# Antibody mutations at the KhpA interface

Target, the RNA-binding protein KhpA from the Terrabacteria group: MEITEFATYLIQNIVKNPDLVRVRSFSGDEDATVLEILVSNDDMGAVIGKGGKNAKALRTIILAYAYVNQIKNVKINIDSF

Starting Fv, with heavy (HC) and light (LC) chains each numbered sequentially: VH: QVQLVQSGAEVKKPGSSVKVSCKASGGSISRYRLSWVRQAPGQGLEWMGWIIIYFEIPNYAQKFQGRVIITADESSNTAYMELNSLKSEDTAVYYCAKSERRRSTIGDGNTPTGLAIWGQGTMVTVSS VL: DIVLTQTPLSLPVSLGDQASISCRSSQSRVDYEGEDELHWYLQKPGQSPKLLIYKASNRFSGVPDRFSGSGSGTDFTLKISRVEAEDLGVYFCSQDGPGGRITFGAGTKLELK

The two are predicted to dock like this:
Amino acid sequence: MEITEFATYLIQNIVKNPDLVRVRSFSGDEDATVLEILVSNDDMGAVIGKGGKNAKALRTIILAYAYVNQIKNVKINIDSF
Amino acid sequence: QVQLVQSGAEVKKPGSSVKVSCKASGGSISRYRLSWVRQAPGQGLEWMGWIIIYFEIPNYAQKFQGRVIITADESSNTAYMELNSLKSEDTAVYYCAKSERRRSTIGDGNTPTGLAIWGQGTMVTVSS
Amino acid sequence: DIVLTQTPLSLPVSLGDQASISCRSSQSRVDYEGEDELHWYLQKPGQSPKLLIYKASNRFSGVPDRFSGSGSGTDFTLKISRVEAEDLGVYFCSQDGPGGRITFGAGTKLELK
């Protein structure tokens, strides 16, 4: 499973608008893999969580998946539309 | 370093339309928001909307909803703003500006937000 | 719809003076991660605006340390400790609201007496 598909699936299971979830990867500085994640504005609170707790958990899970699949130097950005 | 270069000044009649371009060089802007901001002579700044070029997802200020169309061409690294049904009140300098938006989810450090990089501006004059 | 109210609208100064500009937001500007999404710009005559301060208190690259931002929630202040000729122009605050929607204050013109 591609890391973008994994991240999409993971986030789709915690939002109210799963059809509005968008994930794409980009090459970043220093060989980074940058995941750009967009969610509905209505879902931003659920994705980030109080004090960023949910975002931190999502990051941990996605980075663990990247590690198992030999993807190093992953950066994760979450935004809304 | 990214630079934003806009199309040249335009003189338009009321009721017509204008389309301003904003071409980026020195790096891709596809994954960032690109905003359009205007300034009437002697007046303040007025946000019109933005686009995330990669996803082609625009968002418009309520005042301009229905009159503005913001588009982009990822392959040419260029965004466009079209304003329809022009009135004399639309006489202004129109800017494109790039957000350095990096919403780190957890402690990745301070990434500048706000509009860090601005185009040179495009004067649009609407007169009869 | 978030309104930013700047005061004063015009601020006459002598070179070397301290200057202070206020921006009040109709709603709290604290984001999901506890940071204020309130920014300051300077527009010199005939130029595009330039970012000075982001997220209330952080100086953008290349901005002299005589500029400082403070405040949180709804009340924000930009201070210039010693005004220089190159600081003259119009200062705008802005905020990044829900859905990334931006509004600006009306501006404060910093000008010589």

All structures and binding effects described here were predicted by computation, not measured.

## 1. HC T111S and P112F

Neither T111 nor P112, both in CDR-H3, had a steady target contact. Mutating them was computed to be favorable, and this candidate became the working design. HC F112 only grazed target D79, but HC Y54 gained contacts with target R24 and E36, so the benefit may have been indirect.

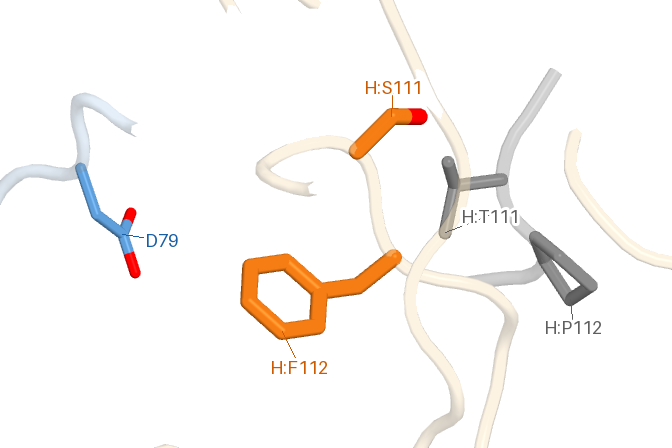
HC T111S and P112F near target D79, with old side chains gray, new ones orange and target residues blue. Each close-up shows one of several predicted models, with close polar atoms joined by dashes; the text goes by what most predictions agree on, which may be fewer bonds.

## 2. HC G107Y and N110S

In CDR-H3, G107 brushed target I76, while N110 lay against target N77 and hydrogen-bonded to the target I78 backbone. Predicted affinity increased, and both mutations were kept. HC Y107 met target A55 and I78, bonding to the latter's backbone, and HC S110 bonded to target N77. Covering nonpolar surface with a ring plausibly helped, though neither mutation was tested alone.

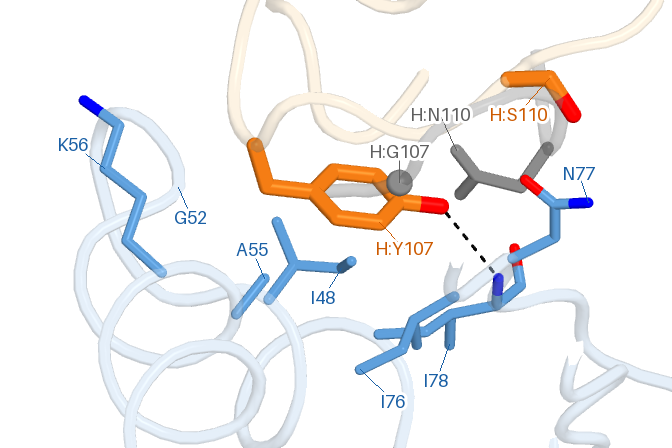
HC G107Y and N110S with target A55, I76, N77 and I78.

## 3. HC P58T

P58 in CDR-H2 made no lasting target contact. Threonine was predicted to boost binding and was carried forward. It made no contact either, but the pose shifted: HC F55 gained contacts with target R22 and E36, while HC R33 lost its salt bridge to target D79. Removing proline's backbone constraint may have let the loop settle differently.

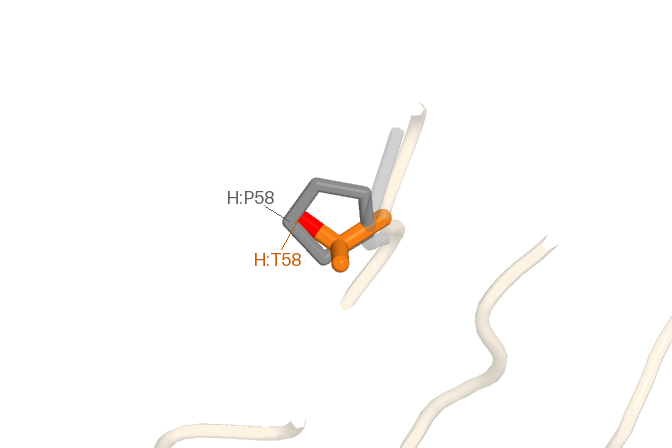
HC P58T, with no target residue close enough to draw.

## 4. HC F55N

F55 in CDR-H2 rested against target strand residues R22, R24, E36 and L38. Predicted affinity decreased sharply, so phenylalanine stayed. HC N55 reached only target R22 and L38, suggesting that a small amide could not cover the surface a flat ring did.

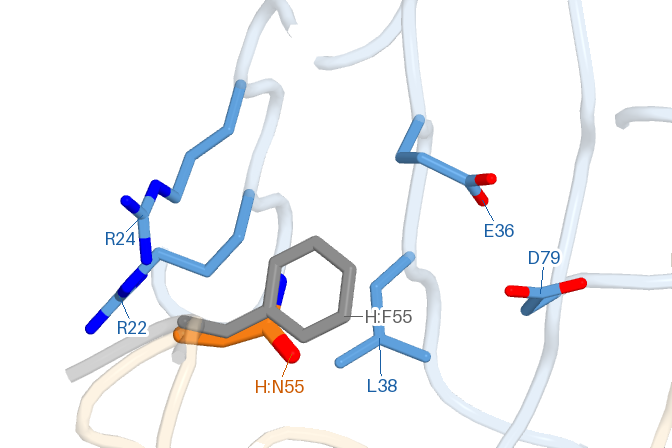
HC F55N with target R22, R24, E36 and L38.

## 5. HC Y107F and S110Y

HC Y107 now touched target M44, I48 and I78, and HC S110 hydrogen-bonded to target D79 and S80. The pair was computed to be unfavorable and was dropped. HC F107 lost target M44, HC Y110 kept only its backbone hydrogen bonds, and HC R101 lost its salt bridge to target D79. Tyrosine may have crowded that acid, although either mutation could have been responsible.

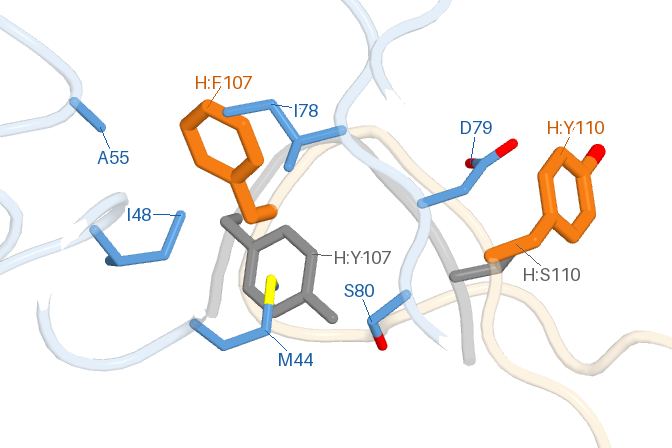
HC Y107F and S110Y with target M44, I48, I78, D79 and S80.

## 6. HC Y32L and G109V

HC Y32 in CDR-H1 had no stable target contact, and the backbone of G109 in CDR-H3 bonded to target N77. Predicted affinity increased, making this the working design. HC L32 made no steady contact, whereas HC V109 nestled against target M44, I48 and I78. Burying this hydrophobic patch was a likely contributor, though valine's effect was not isolated.

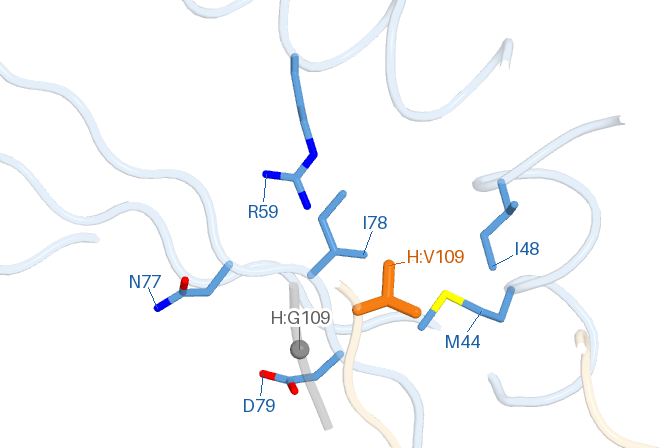
HC G109V with target M44, I48, N77 and I78.

## 7. HC Y107R and LC G100L

HC Y107 lay against target I48 and G52, and the backbone of LC G100 in CDR-L3 bonded to target N41. These mutations were predicted to diminish binding greatly and were discarded. HC R107 merely skimmed target R59, and LC L100 traded its hydrogen bond for contact with target F81. Arginine probably suited the nonpolar patch poorly, but either loss could have mattered.

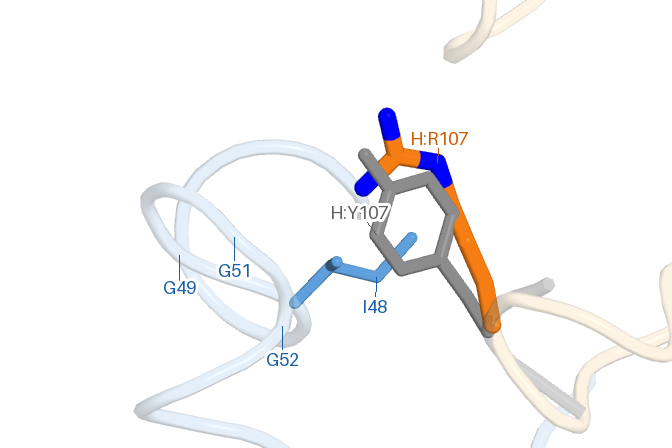
HC Y107R with target I48, G49, G51 and G52.

## 8. HC F55K and S111Y

HC F55 spanned target R22, R24, E36, I37 and L38, while HC S111 grazed target D79 and S80. The candidate was computed to be strongly unfavorable and was set aside. HC K55 retained target E36 and L38 and bonded to target R24 through its backbone, while HC Y111 made little contact. Losing the ring again seemed costly, perhaps compounded by positive charge near the arginines.

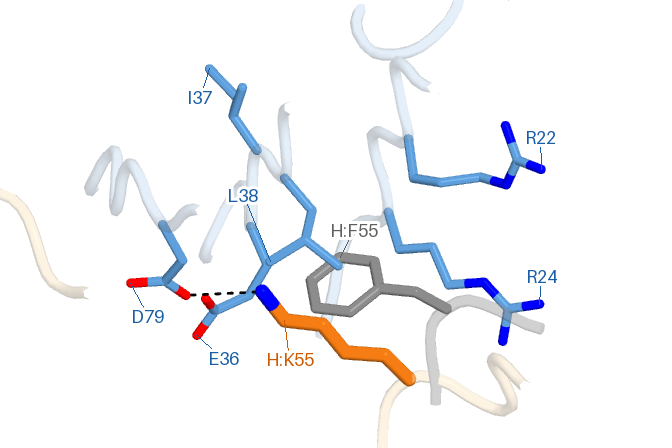
HC F55K with target R22, R24, E36, I37 and L38.

## 9. HC E56D

E56 in CDR-H2 formed a salt bridge with target R24. Predicted affinity was essentially unchanged, and glutamate remained. The shorter HC D56 only brushed target R22 and R24, implying that the bridge contributed little.

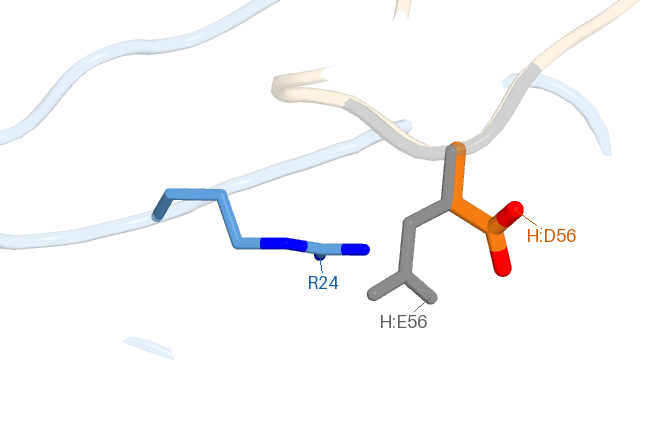
HC E56D with target R24.

## 10. HC R31N and Y107I

R31 in CDR-H1 leaned on target F26, and HC Y107 on target I48 and G52. Predicted affinity decreased steeply, and neither mutation was kept. The pose moved, HC N31 lost contact, and HC I107 met target R59 instead. Hydrophobicity alone may not have sufficed at HC 107, though the accompanying mutation clouded that reading.

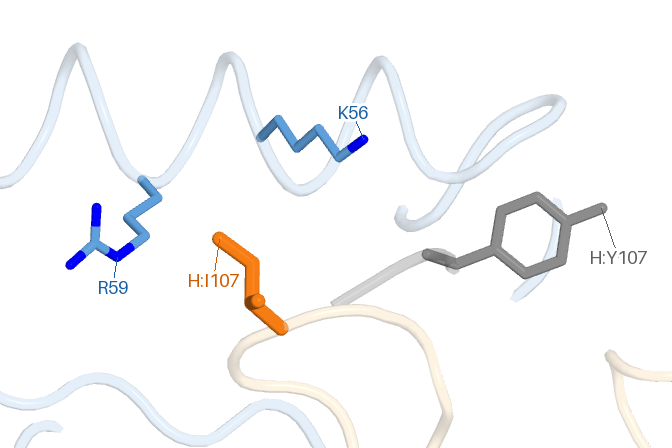
HC Y107I with target K56 and R59.

## 11. HC Y54L and LC G97A

Y54 in CDR-H2 contacted target R24 and E36, its backbone bonding to the arginine, while the backbone of G97 in CDR-L3 bonded to target N41. The changes were predicted to diminish binding and were not adopted. HC L54 retained only target E36, and LC A97 lost its hydrogen bond. Leucine's lesser reach or alanine's stiffer backbone could explain this.

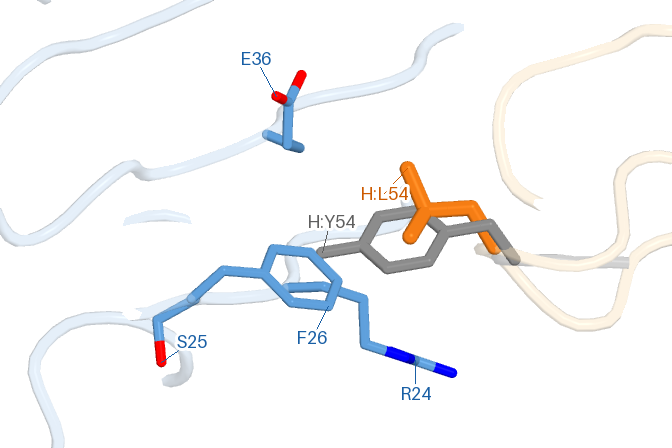
HC Y54L with target R24, F26 and E36.

## 12. HC R101K

R101 in CDR-H3 made a salt bridge with target D79. Lysine was computed to be neutral, leaving the working design unchanged. HC K101 preserved the bridge, so either positive side chain apparently served.

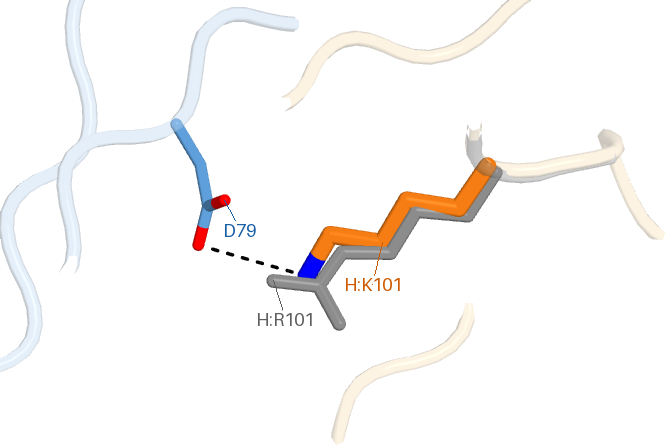
HC R101K with target D79.

## 13. HC D108L and LC G100W

D108 in CDR-H3 held target R59 through a salt bridge and a backbone hydrogen bond, and LC G100 bonded to target N41. Predicted affinity decreased, so both original residues stayed. In a shifted pose, HC L108 touched target R59, I76 and I78, and LC W100 bonded to target S80. These contacts apparently did not repay the lost charge pair and hydrogen bonds.

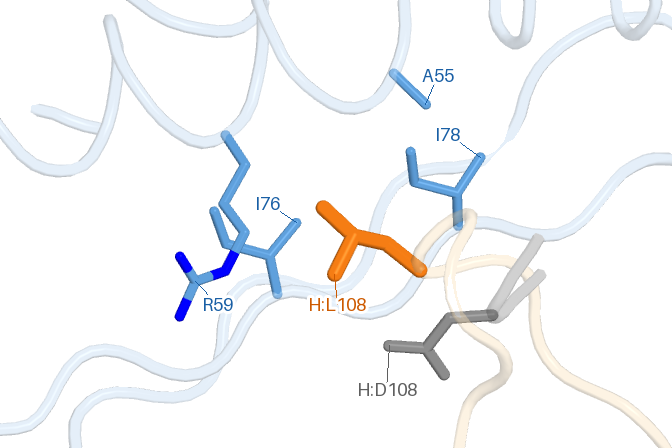
HC D108L with target R59, I76 and I78.

## 14. HC F55Y

HC F55 covered target R22, R24, E36, I37 and L38. Tyrosine left predicted affinity about the same and was not carried forward. HC Y55 kept most contacts and added hydrogen bonds to target R24 and D79, suggesting that the ring mattered more than extra polar bonds.

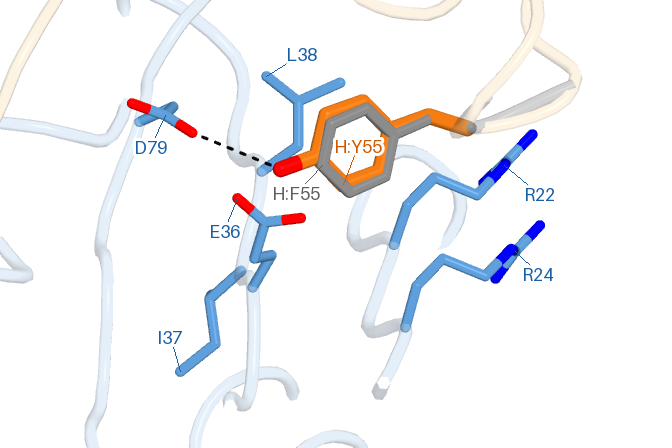
HC F55Y with target R22, R24, E36, L38 and D79.

## 15. HC R33Y and LC G100S

R33 in CDR-H1 made only glancing contact with target F81, and LC G100 bonded to target N41. The pair was computed to be highly unfavorable and was dropped. Both new residues contacted target F81, but HC I57 lost its hold there and the LC 100 bond to target N41 disappeared. The newcomers may have displaced better interactions.

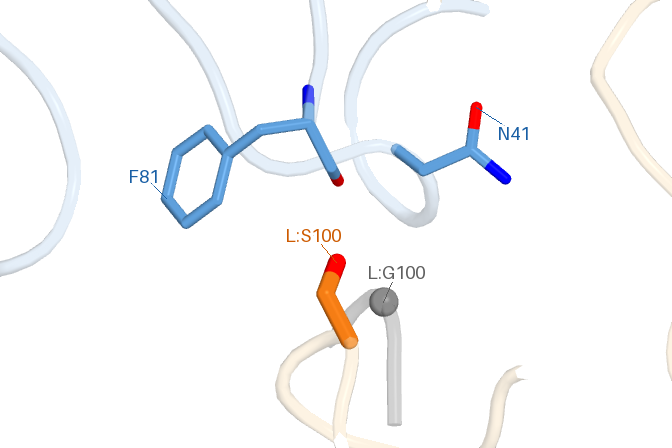
LC G100S with target N41 and F81.

## What the predictions favor against KhpA

Candidate 6 was the best overall, with far higher predicted affinity than the start and a confidently modelled interface. It carried HC Y32L, P58T, G107Y, G109V, N110S, T111S and P112F.

Final design: VH: QVQLVQSGAEVKKPGSSVKVSCKASGGSISRLRLSWVRQAPGQGLEWMGWIIIYFEITNYAQKFQGRVIITADESSNTAYMELNSLKSEDTAVYYCAKSERRRSTIYDVSSFTGLAIWGQGTMVTVSS VL: DIVLTQTPLSLPVSLGDQASISCRSSQSRVDYEGEDELHWYLQKPGQSPKLLIYKASNRFSGVPDRFSGSGSGTDFTLKISRVEAEDLGVYFCSQDGPGGRITFGAGTKLELK

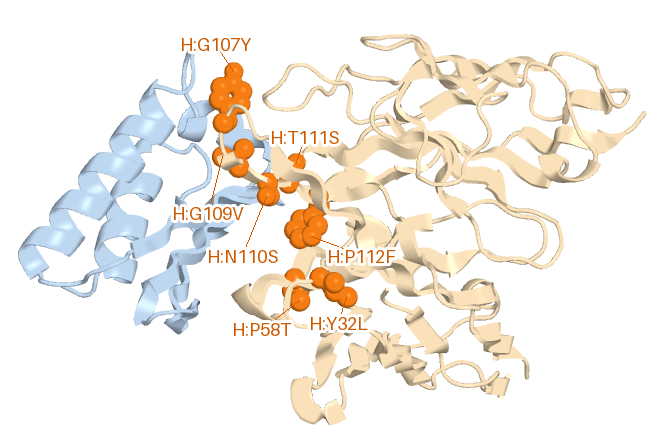
The final complex, with the target pale blue, the binder pale orange and mutated side chains as orange spheres.

The predictions favored an aromatic ring at HC 55, across target R22, R24, E36 and L38, with HC Y54 alongside. Around target M44, I48 and I78, they favored nonpolar coverage from HC V109 and Y107, joined by LC Y32. HC W50, I57 and F112 surrounded target F81.

The preferred polar partners were a positive residue at HC 101 for target D79, aspartate at HC 108 for target R59, and serine at HC 110, whose backbone paired with target I78 and S80. Glycines at LC 97, 99 and 100 offered their backbones to target N41.

The clearest thing to avoid was a nonaromatic polar residue at HC 55. Every candidate replacing HC Y107 or LC G100 also lost predicted affinity, although each carried a second mutation.